# Tuning a nanobody against PurS

The starting design was a 123-residue nanobody with no settled way of sitting on its target: the model could not place it with confidence. That target was PurS from Cyanobacteriota, a subunit of phosphoribosylformylglycinamidine synthase. All structures and binding outcomes here came from computation, not experiment.

Target sequence: MPLYRARVQVSLRPSVLDPAGEATRAAAARLGVDGISRLRIGKAIEVELEAEDSERARAQLELLSDRLLANPVIENWQLDFISDTSAGA

Starting nanobody: QVQLQESGGGLVQAGSSLRLACAATGSGFFILSMGWYRQAPGKQRGMVAIIDIDGSTTYADSVKGRFTISRDNAKNTVYLQMNSLKPEDTATYYCHASVVRLLDGILRIRQYWGQGTQVTVSS

Folding the sequences together gives this model.
Amino acid sequence: MPLYRARVQVSLRPSVLDPAGEATRAAAARLGVDGISRLRIGKAIEVELEAEDSERARAQLELLSDRLLANPVIENWQLDFISDTSAGA
Amino acid sequence: QVQLQESGGGLVQAGSSLRLACAATGSGFFILSMGWYRQAPGKQRGMVAIIDIDGSTTYADSVKGRFTISRDNAKNTVYLQMNSLKPEDTATYYCHASVVRLLDGILRIRQYWGQGTQVTVSS
């Protein structure tokens, strides 16, 4: 059964307050990095999945993202499959 | 690691009921979906019923209205209530699960199958 690799990026919706992002922006200013107008923190989650084909892999990853990895009320997610670039080298 | 243990199969008369159970055992995992597939001699294995982590259910057309899948979230166990059994339901029934683990910072999803339980419906 084929093995798929993917990355799920999870971020707060733009209208949702991000206290960790604001704290990080403030800390950067204290270190002398001024002028950051926007800083948002999210999660990058790597997933490996056995599936019969890419359509089934995507369906399972979407289910996982919607129901476990993200809170759909306050977060967005983006799914990207990771190509095996070692074969292309 | 994860083992699927099936129970409840047997030989019954047409029109009877059976209840299959499948428990996923092990540690360090959670279930994304569980369900039942069946395979009759000379046929490909086919989906019967699936229940996803959110409780959504999907049924094969041939069993809608007769079979009901349910899940005990606390026990990682699914049940298949099979009512109004027909000779055409005769098959080996396999439990299936999509299982998620966190290993070295990577979520790994793997597919597991039970050993199968025979359901035979005599006319």

Residues are numbered sequentially along each chain, not by an antibody scheme. Every change was made in the binder, on the running best at the time.

## Mutant 1

Carrying Asp52 to Met in CDR2 and Ile106 to Val in CDR3, the binder was predicted to be weaker than the starting design. One change removed a charge and the other trimmed a methyl group, but neither design docked reliably, so contacts could not explain the drop.

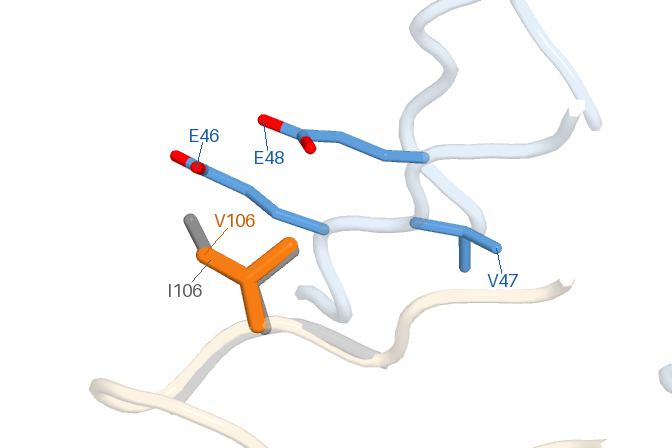
Ile106 to Val beside target Glu46, Val47 and Glu48, with the old side chain gray, the new one orange and target residues blue. The close-ups each come from a single predicted structure, whose polar contacts are dashed; the text follows the consensus of the predictions, so the two can differ.

## Mutant 2

With Leu32 to Ile in CDR1, predicted affinity decreased. The change kept the side chain's size and moved its branch closer to the backbone. With the pose still uncertain, I could infer only a possible preference for leucine's shape.

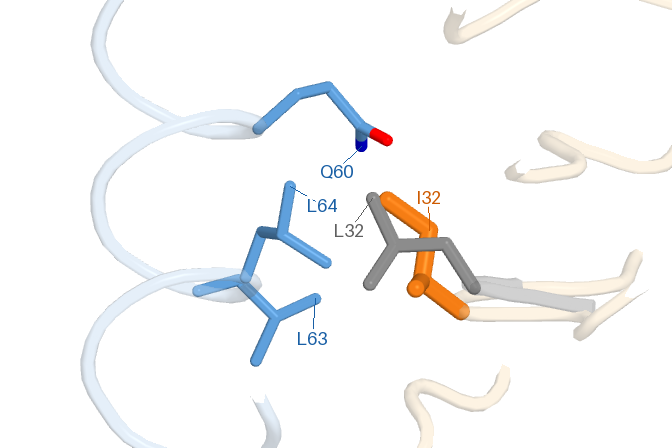
Leu32 to Ile, with target Gln60, Leu63 and Leu64.

## Mutant 3

Given Leu32 to Tyr in CDR1, plus Ile106 to Arg and Leu107 to Arg in CDR3, the model expected diminished binding. Aliphatic side chains had given way to a phenol and positive charges, and no dependable interface appeared to show which mattered.

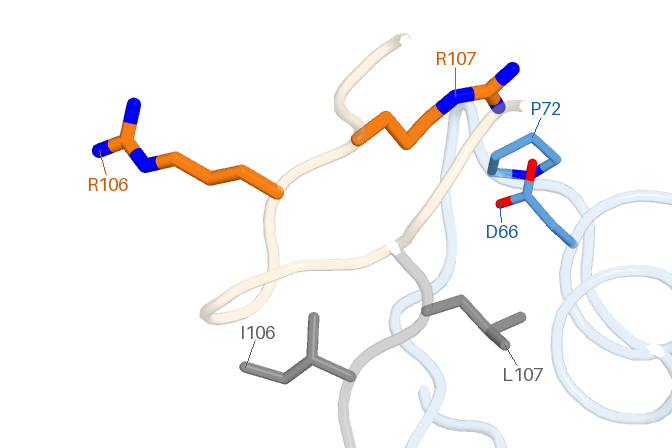
Leu107 to Arg and Ile106 to Arg near target Asp66 and Pro72, with the old binder laid onto the new pose.

## Mutant 4

Ile53 to Ser in CDR2, with Gly105 to Ala and Ile106 to Val in CDR3, probably made a weaker binder. The isoleucine changes shed hydrophobic surface and alanine restricted the backbone, but the placement remained too doubtful to blame either effect.

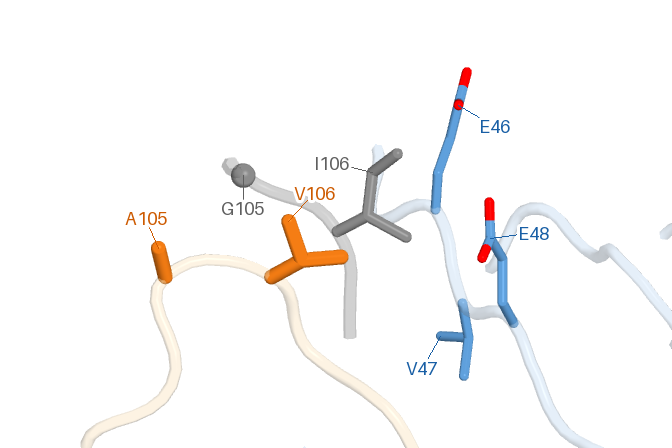
Ile106 to Val and Gly105 to Ala, with target Glu46, Val47 and Glu48.

## Mutant 5

For Ile109 to Tyr in CDR3, computed affinity fell. A compact branched side chain became a large aromatic one, again without a trustworthy pose to interpret. The starting design remained the running best.

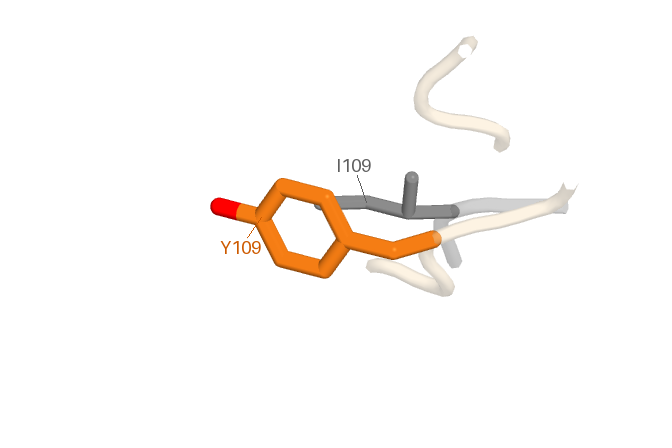
Ile109 to Tyr, with the old binder laid onto the new pose and no target residue close enough to draw.

## Mutant 6

Given Ser33 to Ile in CDR1, the model expected improved binding. A credible complex now emerged, with Ile33 against Gln60 and Leu63 on a target helix. Isoleucine offered nonpolar surface that serine lacked, and plausibly anchored the loop there. This mutant became the running best.

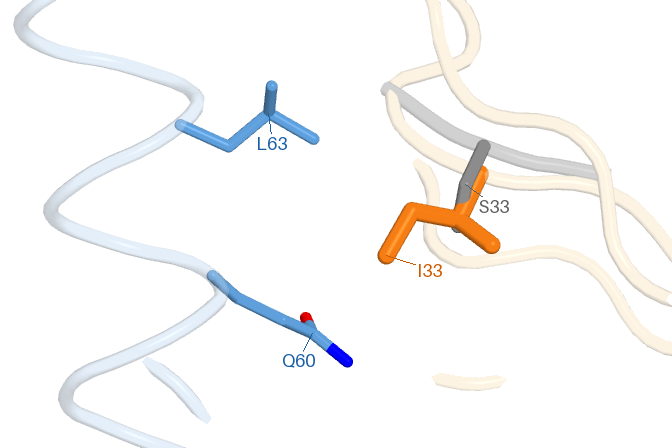
Ser33 to Ile, with target Gln60 and Leu63.

## Mutant 7

Carrying Leu107 to Ile and Arg108 to Tyr in CDR3, the binder was predicted to be about as strong as the running best. Ile107 kept leucine's contacts with target Ile45 and Val47 and its backbone hydrogen bonds to target Glu46 and Glu48, the pairing of one strand alongside another. Tyr108 lay against Glu48, where arginine had formed a salt bridge.

Binder Phe30 also lost target Leu64, and binder Ile106 lost target Val47 and Glu48. These losses were apparently tolerable or offset, but the changes were not kept.

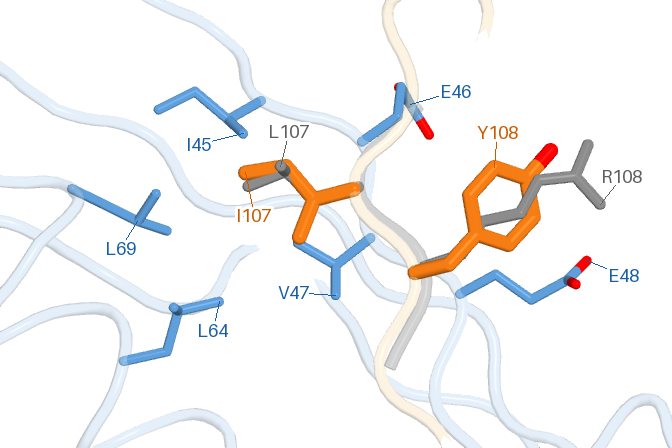
Leu107 to Ile and Arg108 to Tyr, with target Ile45 through Glu48, Leu64 and Leu69.

## Mutant 8

With Asp54 to Ser in CDR2, and Val100 to Thr and Leu107 to Ser in CDR3, predicted affinity fell sharply. The model could no longer place the binder. Asp54 had formed a salt bridge with target Arg67, Val100 had grazed target Leu64, and Leu107 had covered target Ile45 and Val47. Serine can still make backbone hydrogen bonds, so I suspected the lost hydrophobic cover at 107, though it was not tested alone.

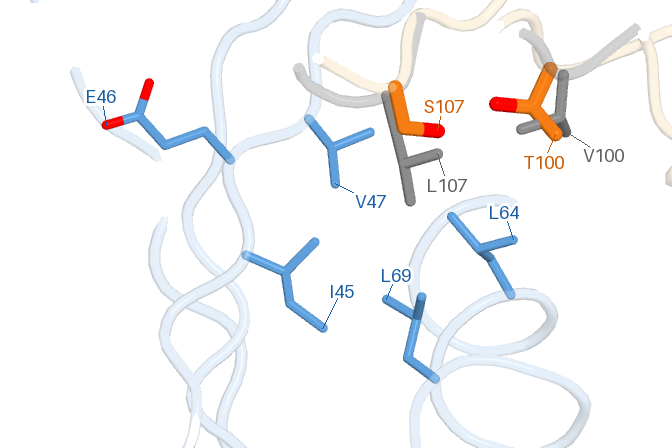
Leu107 to Ser and Val100 to Thr laid onto the earlier design's pose, with target Ile45, Glu46, Val47, Leu64 and Leu69.

## Mutant 9

Given Thr58 to Glu in CDR2, the model expected essentially unaltered binding. Neither residue touched the target consistently, which probably explained the tolerance for a new charge. Binder Ile106 slipped off target Glu46 and binder Leu107 off target Ile45, at no evident cost. Thr58 stayed.

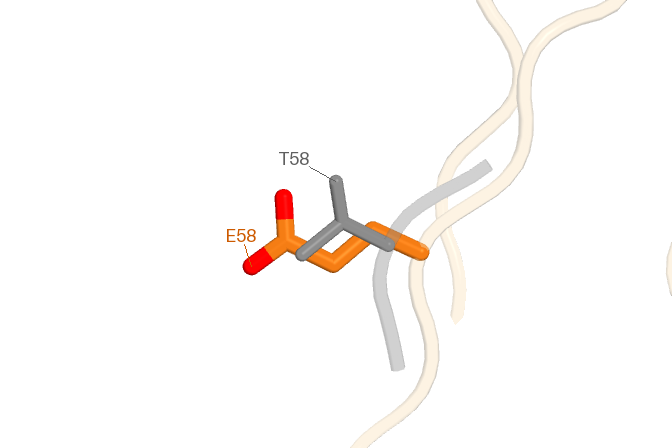
Thr58 to Glu, with no target residue close enough to draw.

## Mutant 10

Carrying Phe30 to Ile in CDR1, Asp54 to Ala in CDR2 and Leu107 to Ile in CDR3, the binder was predicted to be stronger. Ile30 kept target Leu68 but gave up Leu64, which binder Val100 now met more fully. Ala54 still touched target Arg67, without the salt bridge. Ile107 retained the strand pairing and target Val47 but left Ile45, while binder Ile106 lost target Glu46 and Val47.

The contacts alone did not explain the gain, although β-branched isoleucine generally suits a strand. All three changes were carried forward.

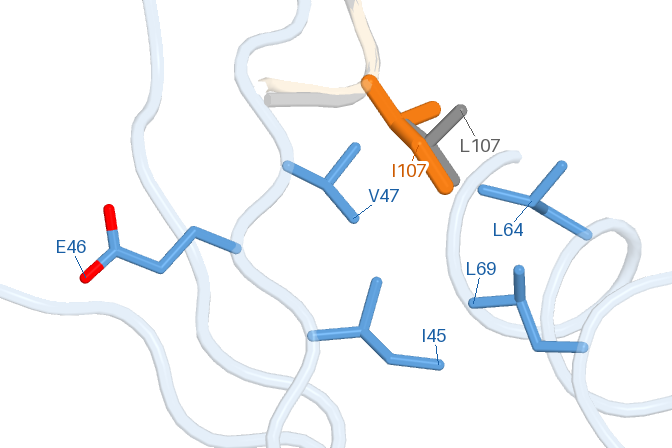
Leu107 to Ile, with target Ile45, Glu46, Val47, Leu64 and Leu69.

## Mutant 11

With Ala54 to Asp and Ile107 to Leu, both reversions, computed affinity decreased. Yet Asp54 regained its salt bridge to target Arg67, and Leu107 its contact with target Ile45. The previous gain therefore seemed to need Ala54, Ile107 or both. An exposed salt bridge may barely repay the cost of stripping water from its charges.

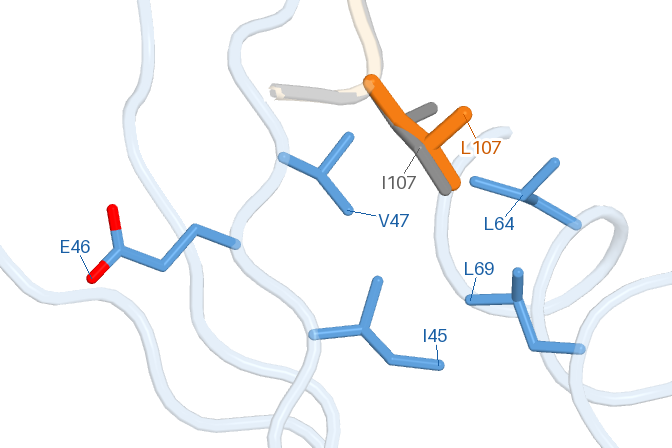
Ile107 to Leu, with target Ile45, Glu46, Val47, Leu64 and Leu69.

## Mutant 12

Given Ala54 to Leu in CDR2 and Arg110 to Ser in CDR3, the model expected poorer binding. Leu54 touched target Arg67 just as alanine had. Arg110 had lain along target Glu50 and formed a salt bridge with it, whereas serine made no lasting contact. Losing a positive charge beside this acidic strand seemed the likelier cause, though leucine's bulk could have contributed.

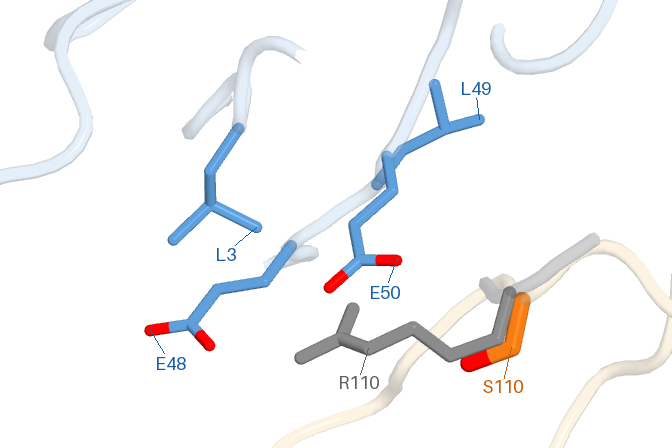
Arg110 to Ser, with target Leu3, Glu48, Leu49 and Glu50.

## Mutant 13

Leu102 to Asp and Arg108 to Tyr, both in CDR3, probably made a stronger binder. Position 102 stayed clear of the target with either residue. Tyr108 rested on target Glu48 without arginine's salt bridge, and binder Ile106 lost its contact with that glutamate.

No new contact accounted for the gain. Aspartate may have suited an exposed loop position and tyrosine a strand, but their effects could not be separated. Both entered the running best.

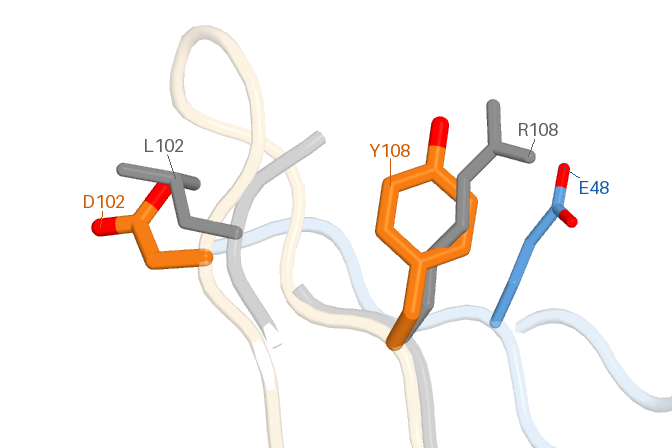
Arg108 to Tyr and Leu102 to Asp, with target Glu48.

## Mutant 14

For Ile53 to Pro in CDR2, with Ile107 to Ser and Tyr108 to Thr in CDR3, predicted affinity dropped steeply. No reliable pose survived. Ile53 had sat against the target's helical Leu63, Arg67 and Leu68, while Ile107 and Tyr108 had covered Val47 and Glu48 on its strand. Both halves of the interface were thus disturbed at once. As in mutant 8, serine at 107 accompanied the collapse without being isolated as its cause.

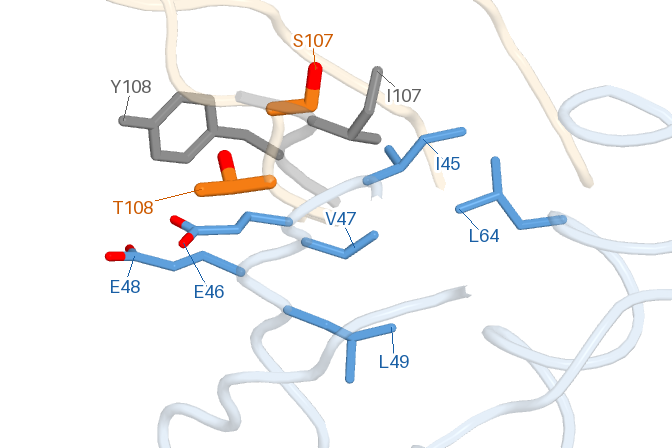
Ile107 to Ser and Tyr108 to Thr laid onto the earlier design's pose, with target Ile45 through Leu49 and Leu64.

## Mutant 15

Given Ile33 to Ala in CDR1 and Ile107 to Val in CDR3, the model expected greatly diminished binding. Val107 preserved the backbone pairing and the contact with target Val47. Ala33, however, lost target Leu63 and only brushed Gln60. Together with mutant 6, this suggested that position 33 needed enough hydrophobic bulk to reach the helix.

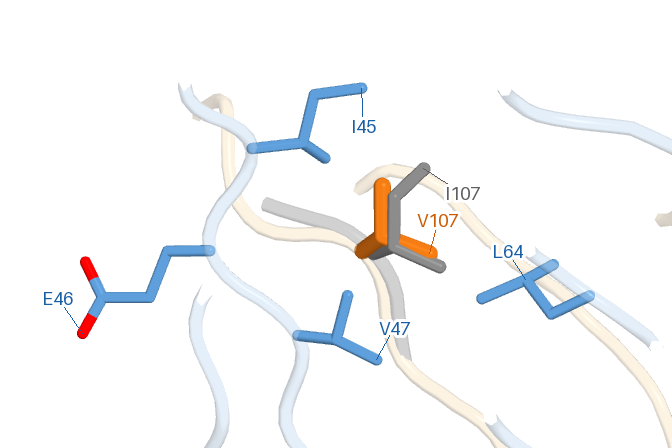
Ile107 to Val, with target Ile45, Glu46, Val47 and Leu64.

## Mutant 16

Carrying Leu103 to Ile and Ile109 to Val in CDR3, the binder was predicted to be stronger. Neither residue at 103 engaged the target steadily. Val109 kept the backbone hydrogen bonds to target Glu48 and Glu50 and the contact with Leu49, but released Val47 and Leu64.

Meanwhile binder Val100 reached target Leu68, and binder Arg110 gained a hydrogen bond to the backbone of target Glu48. A smaller residue at 109 may have let the loop settle closer, although the change at 103 could also have helped. Both were kept.

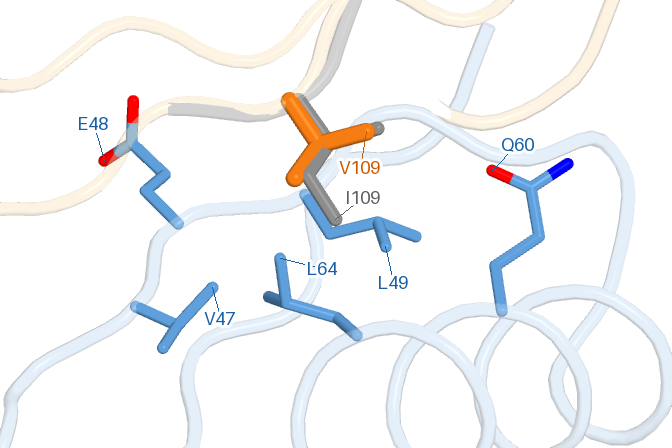
Ile109 to Val, with target Val47, Glu48, Leu49, Gln60 and Leu64.

## Mutant 17

With Ile30 to Phe and Ile33 to Ser in CDR1, plus Ser98 to Tyr in CDR3, computed affinity decreased. Phe30 still met target Leu68, but Ser33 lost target Leu63 and scarcely reached Gln60. Tyr98 leaned on Gln60 instead of hydrogen-bonding to it, and bonded to target Glu52.

Binder Gln111 also lost its contact with target Met1 and its hydrogen bonds to Gln60 and the Glu50 backbone. The ring may have crowded that polar cluster, compounding the loss at 33.

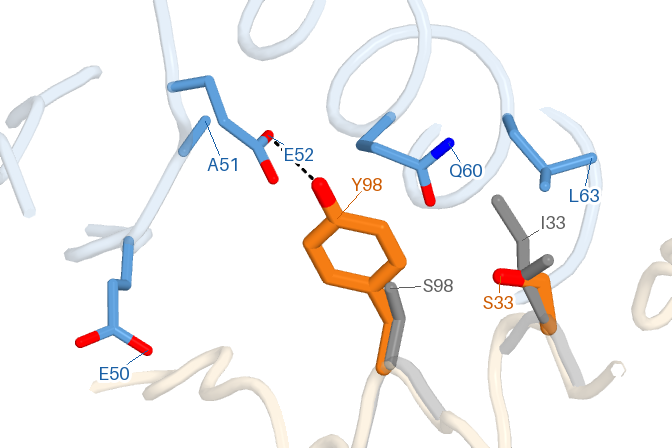
Ser98 to Tyr and Ile33 to Ser, with target Glu50, Ala51, Glu52, Gln60 and Leu63.

## Mutant 18

Given Ser98 to Glu in CDR3, the model expected far weaker binding. Serine had hydrogen-bonded to target Gln60, and with glutamate the binder had no dependable placement. A longer, negative side chain probably suited neither the available space nor the target's nearby glutamates.

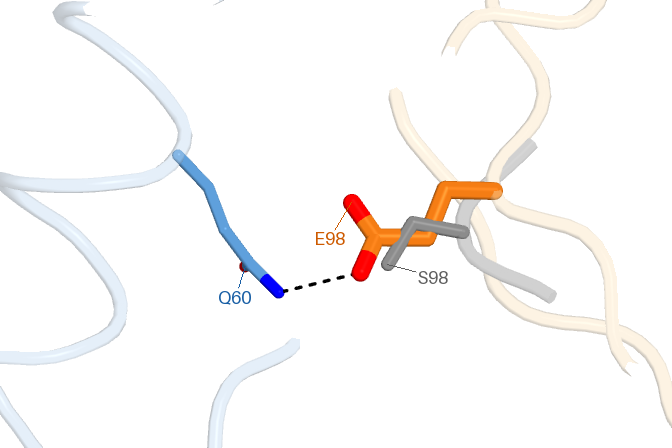
Ser98 to Glu, with target Gln60.

## What the predictions favor against PurS

The best design overall was mutant 16, confidently placed and predicted to bind far better than the start. It had accumulated Ile30, Ile33, Ala54, Asp102, Ile103, Ile107, Tyr108 and Val109.

Final nanobody: QVQLQESGGGLVQAGSSLRLACAATGSGFIILIMGWYRQAPGKQRGMVAIIDIAGSTTYADSVKGRFTISRDNAKNTVYLQMNSLKPEDTATYYCHASVVRDIDGIIYVRQYWGQGTQVTVSS

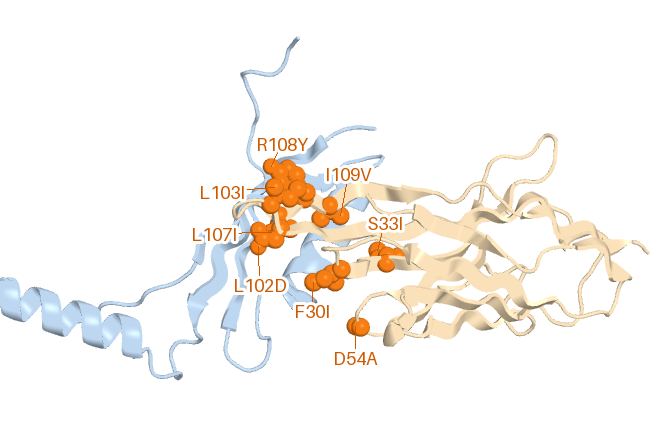
The final complex, with the target pale blue, the binder pale orange and side chains that differ from the start as orange spheres.

The predictions favored a binder gripping a strand and the neighboring helix. On the strand, binder Ile107 and Val109 paired their backbones with target Glu46, Glu48 and Glu50, while their branched hydrophobic side chains met target Val47, Leu69 and Leu49. Binder Tyr108 covered target Glu48, and Arg110 supplied the positive charge, finally forming its salt bridge with Glu48 while lying along Glu50.

On the helix, aliphatic side chains at binder positions 30, 32, 33, 53 and 100 covered target Leu63, Leu64 and Leu68, with Ile33 the best-supported gain. Binder Ala54 sufficed beside target Arg67. Small, neutral Ser98 and polar Gln111 on the binder provided hydrogen bonds to target Gln60.

The predictions argued against shrinking binder residue 33, putting glutamate at 98 or tyrosine at 109, and, less certainly, placing serine at 107 or 110. Salt bridges from 54 and 108 were dispensable; the favored designs kept the strand pairing and the hydrophobic cover on the helix.